The target is an ester cyclase from Mycobacteriaceae.

Target sequence: MASTRAELEDLYRRYLNACNDHDIDRMSTFYSGAIRVNDSPMPPGAVAEQFAPIFAAFPDWRWEVRGLAIDGDLISLRFEVGGTHLGTFAGVPGTNRRVSIPEFTIYRVEDQLFADVWDLSDMTSLLAQISH

Starting binder sequence: MITKDTVIEALSKMLADAGAPDSIEEVRKMFLSARDEDDVRRVYQHLRRIAEESGNRKFRYAFGSFGGQIILAQMLIALAGDSDFADLFRRR

Modelled complex:
């Protein structure tokens, strides 16, 4: 049975809450066992574990939705993401600087799970903001 | 500080830890020869290829969404010089 727009909005809201709670275990429950990230297969645990260094370095890291579009089984997000640089990230010790960068993500949903995630974050800007 | 030296050190350690130490000199040479973003992307794609052919799952996952984006960003910043690169982003 295909998901309605309202069901996809609810699914994404629950996932975003898990992300903003920094709950890696709960985040992993939203991923299909066959999930692909930027076209590469990854175990759900490995997908979720990618967030651990960000949460450790930025304990207040937060996704703020700036745009959302749903078309069929695709959920498209434009975010502003950021936090306070308190821990070591990419070899740079905490600077107490606040950072903010854009992130764009497209999710393909199958059976109420994310089956594909295409993500682009402005990590060059992030590293530049903490390097000066 | 993100410099060519710190990036080379990090890439060398990653390759050694992944069981691909024979690739270290080639990767170092490619990165030191890189002059622009296209060159850096060729280094990145070469690293991804080494990871895909490796049996080391941790190394393969290093090129996931965030990991890959961070590795690329470090190489680009090291190429441009920290202060010059930061100024370019401020002009956007």
């Amino acid at each position: 049975m295909a998901s309605t727009r309202a069901e996809l909005e609810d699914l994404y809201r629950r996932y975003l809450n898990a992300c903003n709670d920094h709950d890696i275990d709960r985040m992993s429950t939203f991923y299909s066992g066959a999930i692909r990230v930027n076209d590469s297969p990854m175990p759900p645990g490995a997908v979720a574990e990618q967030f651990a260094p960000i949460f450790a370095a930025f304990p207040d890291w937060r996704w703020e939705v700036r745009g959302l579009a749903i078309d069929g089984d695709l959920i498209s997000l434009r975010f502003e993401v950021g936090g306070t640089h308190l821990g070591t990230f990419a070899g740079v010790p905490g600077t107490n600087r606040r950072v903010s960068i854009p992130e764009f993500t497209i999710y393909r949903v199958e059976d109420q799970l994310f089956a594909d995630v295409w993500d682009l974050s402005d990590m060059t800007s992030l590293l530049a903001q903490i390097s000066h | 500080m993100i410099t060519k030296d710190t990036v080379i050190e990090a890439l060398s350690k990653m390759l050694a830890d992944a069981g691909a130490p024979d690739s270290i000199e080639e990767v170092r040479k490619m990165f030191l020869s890189a002059r622009d973003e296209d060159d850096v992307r060729r280094v990145y794609q070469h690293l991804r290829r080494i990871a895909e052919e490796s049996g080391n799952r941790k190394f393969r996952y290093a090129f996931g969404s965030f990991g890959g984006q961070i590795i690329l960003a470090q190489m680009l910043i090291a190429l441009a010089g920290d202060s010059d690169f930061a100024d370019l982003f401020r002009r956007r």

Every structure and outcome here is a model's prediction, with nothing measured in a lab.

Q: What do the binder mutations A73N, F85W and R90K do together?

A: They are predicted to impair binding greatly, so the starting design remains the parent sequence. Only A73 had steady contacts, with target M123 and T124, and the variant cannot be placed reliably. Asparagine may fit that spot poorly, though its effect is not isolated.

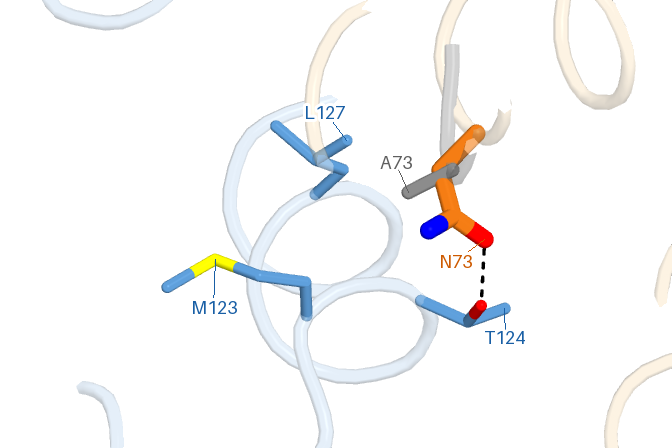
A73N near target M123, T124 and L127, with the old side chain gray, the new one orange and target residues blue. These views use one predicted model apiece and draw its polar contacts as dashes; the text follows the consensus of the predictions, so the two can differ.

Q: How about K29R, G64S and I70T?

A: Predicted binding is about the same, and the parent stays. S64 gains packing on target M42 and a hydrogen bond to target Q50, while binder F66 loses its backbone bond to Q50. T70 keeps target F89 but gives up M123, and position 29 remains outside the interface. Gains and losses may cancel.

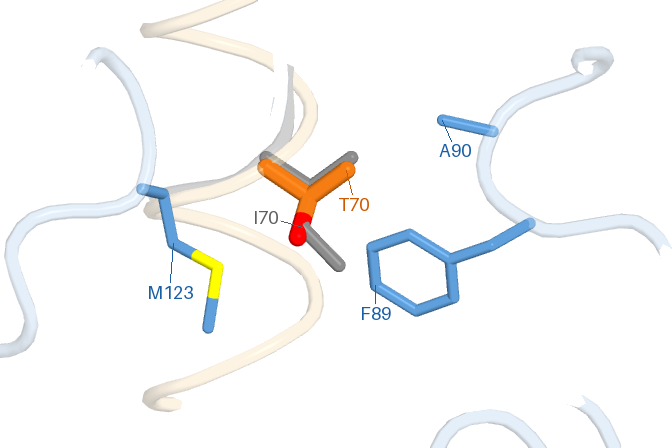
I70T beside target F89, A90 and M123.

Q: What follows from Y61F, F66T and F89W in the binder?

A: The calculation strongly disfavors this step and settles on no clear arrangement. Y61 rested on target P43 and A46, and F66 on Q50, F51, I54 and M123. Threonine may be too polar for that largely hydrophobic patch.

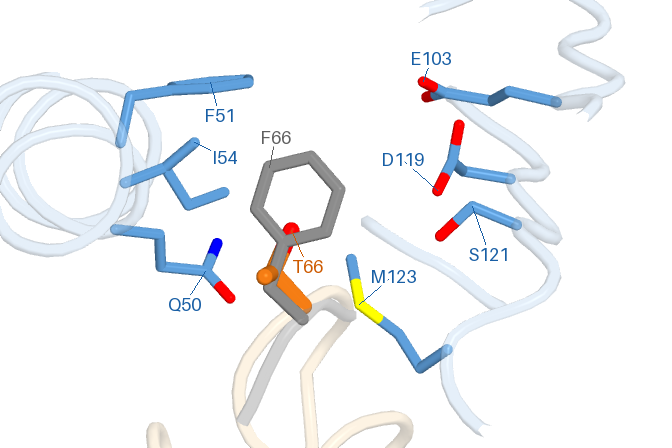
F66T among target Q50, F51, I54 and M123.

Q: And if the binder takes F66L, A73P and F89L?

A: It is less likely to bind, by the model, and its placement is uncertain. Proline at 73 may distort helix 5, which supplies most of the binder's contacts, but the other mutations could contribute.

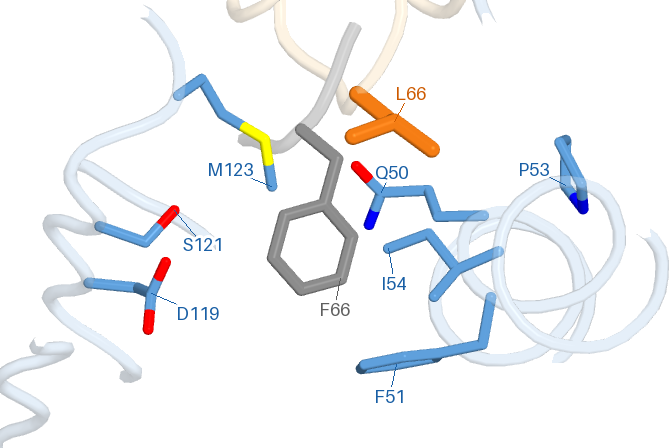
F66L near target F51, I54 and M123.

Q: What happens with A10E, F66V and I77V?

A: This step is predicted to improve binding and becomes the parent sequence. V66 covers less than phenylalanine did but keeps target Q50 and I54, and binder G67 gains a backbone hydrogen bond to Q50. V77 touches target T124 as well as L127, while E10 grazes target A90. Smaller side chains may let helix 5 seat better.

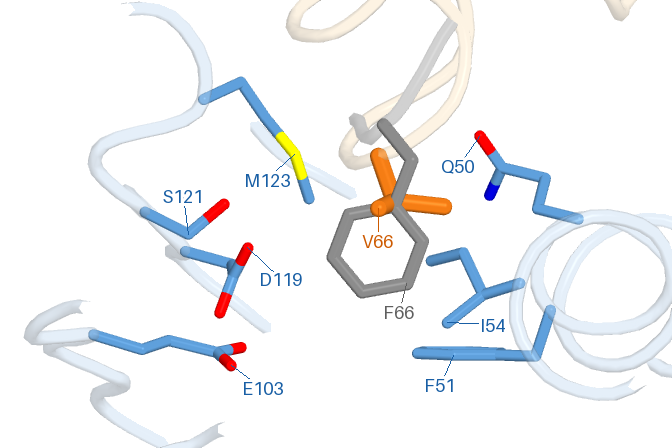
F66V facing target Q50, F51 and I54.

Q: What of I2L, E10L and I70L?

A: They are predicted to diminish binding. I2 lay against target V92 and L127, and I70 against I54, F89 and M123. Leucine's different branching may matter, but there is no dependable structure to show why.

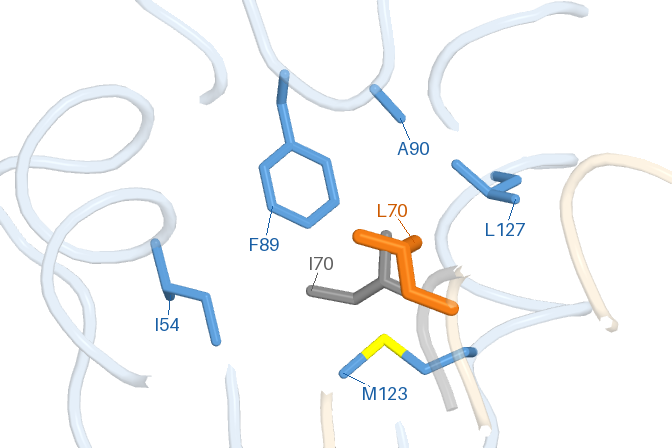
I70L beside target I54, F89 and M123.

Q: What does I70T do alone?

A: It is predicted to boost binding and is carried forward. Threonine keeps target F89 but releases I54 and M123, and binder Q69 loses a hydrogen bond to target S121, so the contacts do not explain the gain. The second step included this mutation without benefit, suggesting that the surrounding sequence matters.

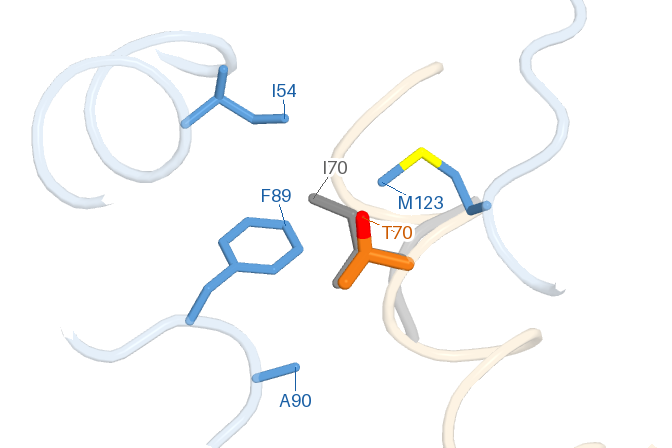
I70T near target I54, F89 and M123.

Q: How do G67A, A73G and Q74M fare?

A: The calculation favors them, and all three join the parent sequence. A67 keeps the backbone bond to target Q50, while G73 sheds most of alanine's packing. M74 loses glutamine's hydrogen bond to target A90 but still lies on A90 and L127, a nonpolar surface that may suit methionine. Elsewhere, binder I2 gains packing and a backbone bond with target S131, and binder E10 settles onto A90.

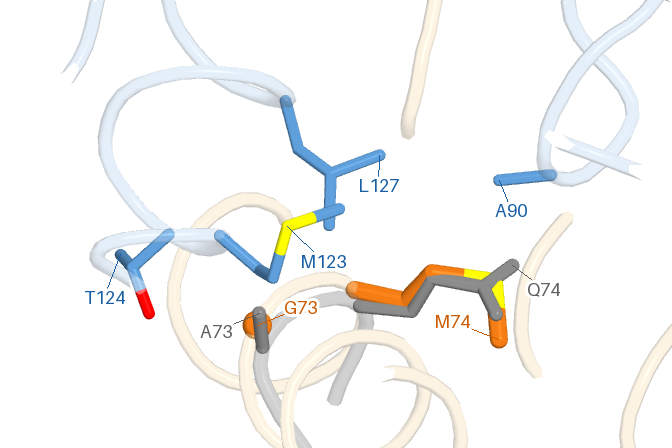
Q74M and A73G by target A90, M123, T124 and L127.

Q: What comes of S65G, M74I and L76D?

A: They are predicted to impair binding. G65 loses serine's backbone bond to target Q50 and its packing on D119, and I74 no longer reaches target A90. D76, like leucine, only skims target T124. Either loss, or glycine's flexibility, could be responsible.

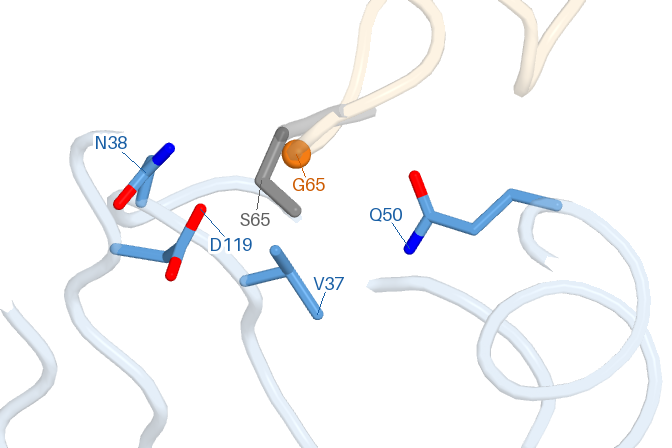
S65G near target V37, N38, Q50 and D119.

Q: What about S33A, G64T and G81N?

A: The design is about as likely to bind, by the model, and the parent stays. T64 packs against target V37 and M42, N81 brushes target S131, and A33 makes no lasting contact. Perhaps offsetting this, binder S65 loses its bond to target Q50, and binder V77 leaves target T124.

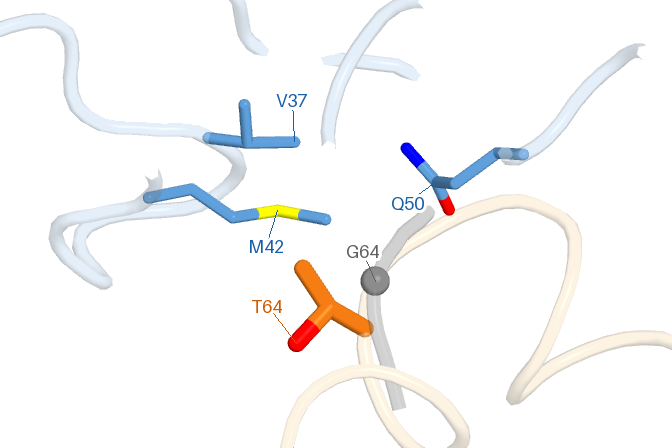
G64T beside target V37, M42 and Q50.

Q: Where do I2F, A67I and Q69M lead?

A: The design is far less likely to bind, by the model, which cannot place it with confidence. Methionine lacks the amide with which Q69 bonds to the backbone of target S121, and I67 might crowd target Q50. Neither explanation is tested separately.

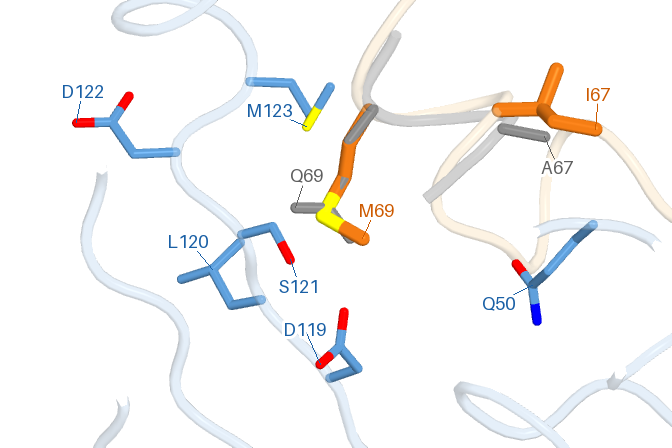
Q69M and A67I near target Q50, S121 and M123.

Q: What does Q69N do by itself?

A: It is predicted to diminish binding. Asparagine keeps the bond to the backbone of target S121 and the contact with M123, but stops packing against L120 and S121. Glutamine's extra carbon apparently supplies useful reach.

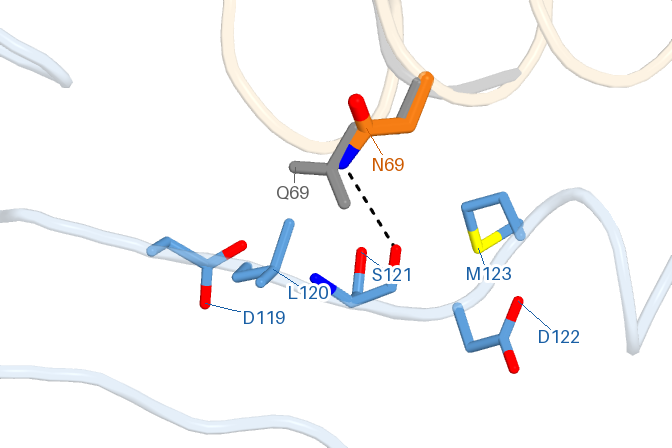
Q69N beside target L120, S121 and M123.

Q: How about G64S, V66L and D87A?

A: The calculation disfavors them. S64 gains a backbone bond to target N38, and position 87 stays clear of the target. L66 misses target F51, which valine touches in the current parent, and binder S65 and A67 lose their backbone bonds to target Q50. Leucine may displace the start of helix 5.

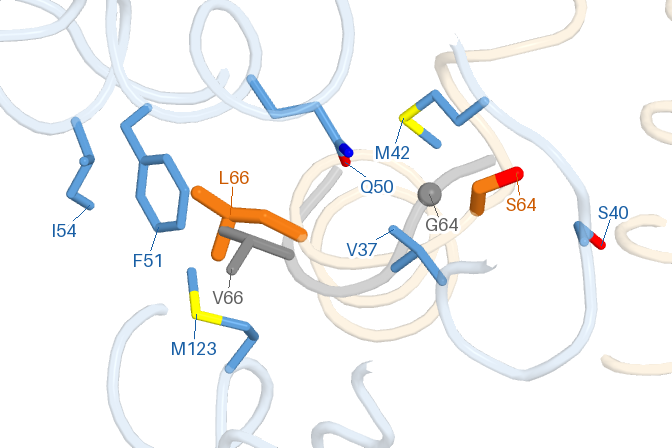
V66L and G64S near target M42, Q50, F51 and I54.

Q: What happens with I2F, G73A and L76Q?

A: This step is predicted to impair binding. A73 packs against target M123 and L127, Q76 bonds to target T124, and F2 reaches target A90. However, F2 loses target S131, and binder Q69 stops packing against target S121 and M123. The new contacts seem not to repay these losses.

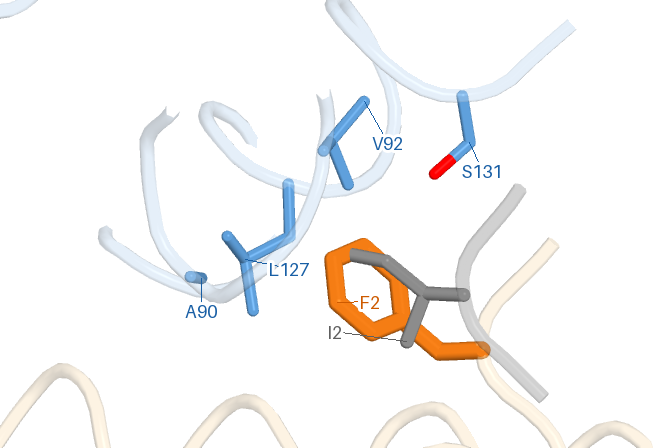
I2F among target A90, V92, L127 and S131.

Q: And I2R, Q69R and V77A?

A: They are predicted to diminish binding sharply, leaving no trustworthy complex. I2 and V77 both covered target L127, and Q69 fitted against target L120, S121 and M123. Long, charged arginines probably suit these sites poorly, and alanine offers less packing surface.

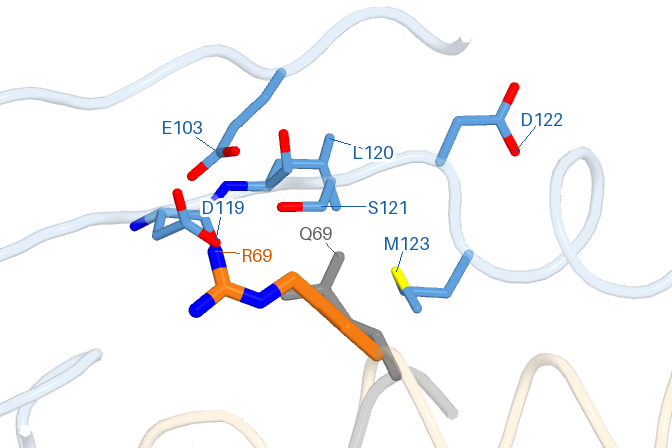
Q69R laid onto the parent's pose, near target E103, D119, S121 and M123.

Q: What does M1I do alone?

A: It is disfavored by the calculation. Both residues merely graze target S131, and binder S65 even gains a hydrogen bond to target Q50. The contacts leave this result unexplained.

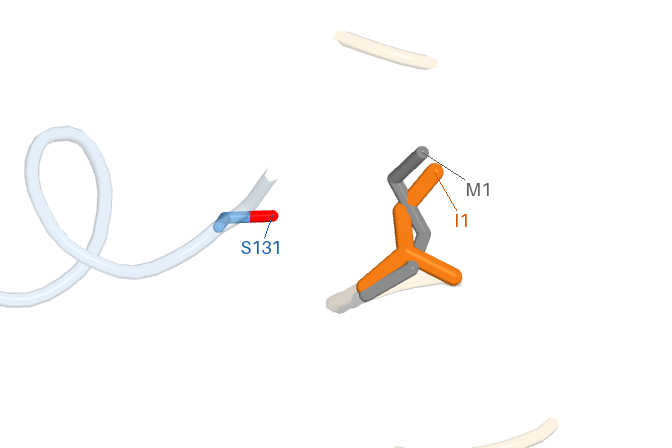
M1I beside target S131.

Q: What follows from I2L, G64S and V66P?

A: The calculation strongly disfavors them. L2 loses target S131, and S64 only brushes target S40 and M42. Proline has no backbone NH to donate, and binder positions 66 and 67 both lose their bonds to target Q50. Most packing at 66 also disappears, making proline a plausible main cause.

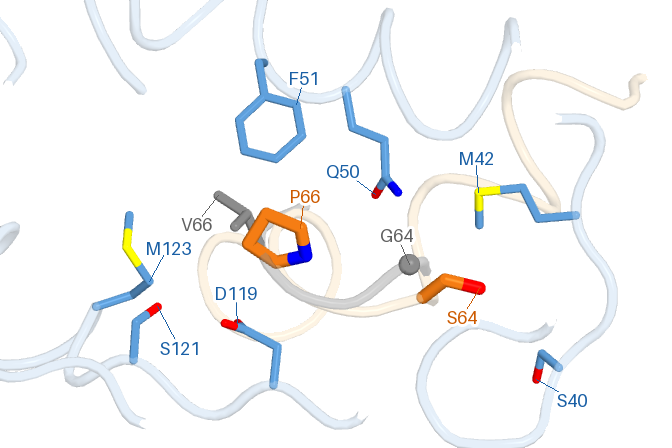
V66P and G64S near target S40, M42, Q50 and M123.

Q: How do G64T, A67P and L76E fare?

A: Predicted binding is essentially unchanged, and the parent stays. Binder positions 65 to 67 lose their backbone bonds to target Q50, but P67 packs against it and binder Y61 supplies a new backbone bond. E76 bonds to target T124, while T64 makes only glancing contacts. These replacements may compensate.

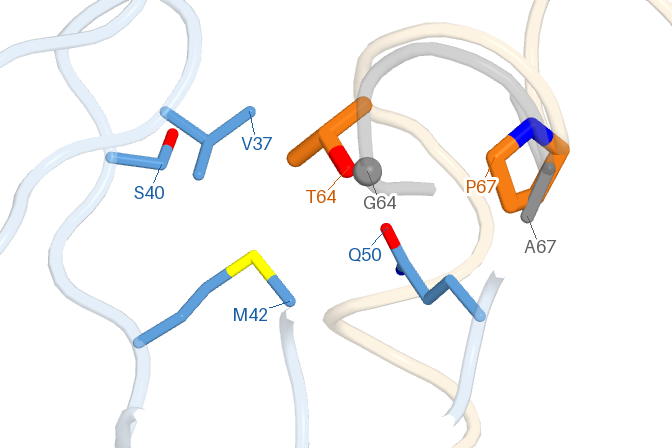
G64T and A67P by target V37, S40, M42 and Q50.

The best design carries A10E, F66V, G67A, I70T, A73G, Q74M and I77V. Its interface is confidently predicted, and by the model it is far more likely to bind than the start.

Final sequence: MITKDTVIEELSKMLADAGAPDSIEEVRKMFLSARDEDDVRRVYQHLRRIAEESGNRKFRYAFGSVAGQTILGMMLVALAGDSDFADLFRRR

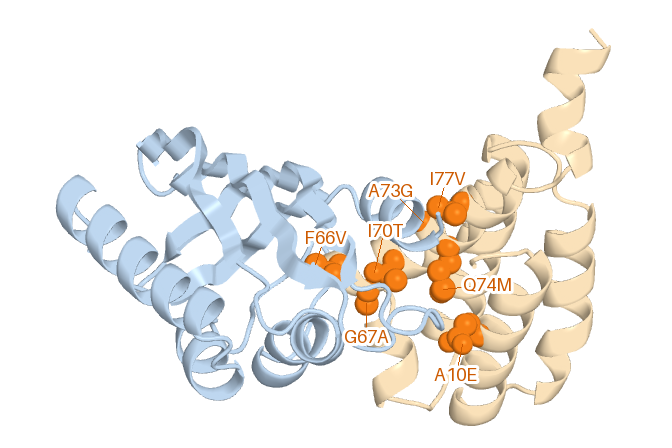
The final complex, with the target pale blue, the binder pale orange and the side chains that differ from the start as orange spheres.

For this target, the predictions favor a binder helix whose first turn, positions 65 to 67, offers backbone hydrogen bonds to target Q50. They favor a compact hydrophobic valine at 66 against target F51, I54 and M123, a glutamine at 69 reaching the target strand at L120 and S121, and a small threonine at 70 beside target F89. Only the choices at 69 and 70 among these rest on single mutations.

Around that center, the favored design covers target L127 with nonpolar I2, M74 and V77, with I2 also holding target S131. Binder Y61 rests on target M42, P43 and A46, and binder E10 on target A90 and G91.

The predictions argue against proline, threonine or leucine at 66, against shortening Q69 or removing its amide, and against replacing I2, though most of these warnings come from combined mutations. Steps that add contacts at 64 or 76 bring no predicted gain, so fit appears to matter more than touching more of the target.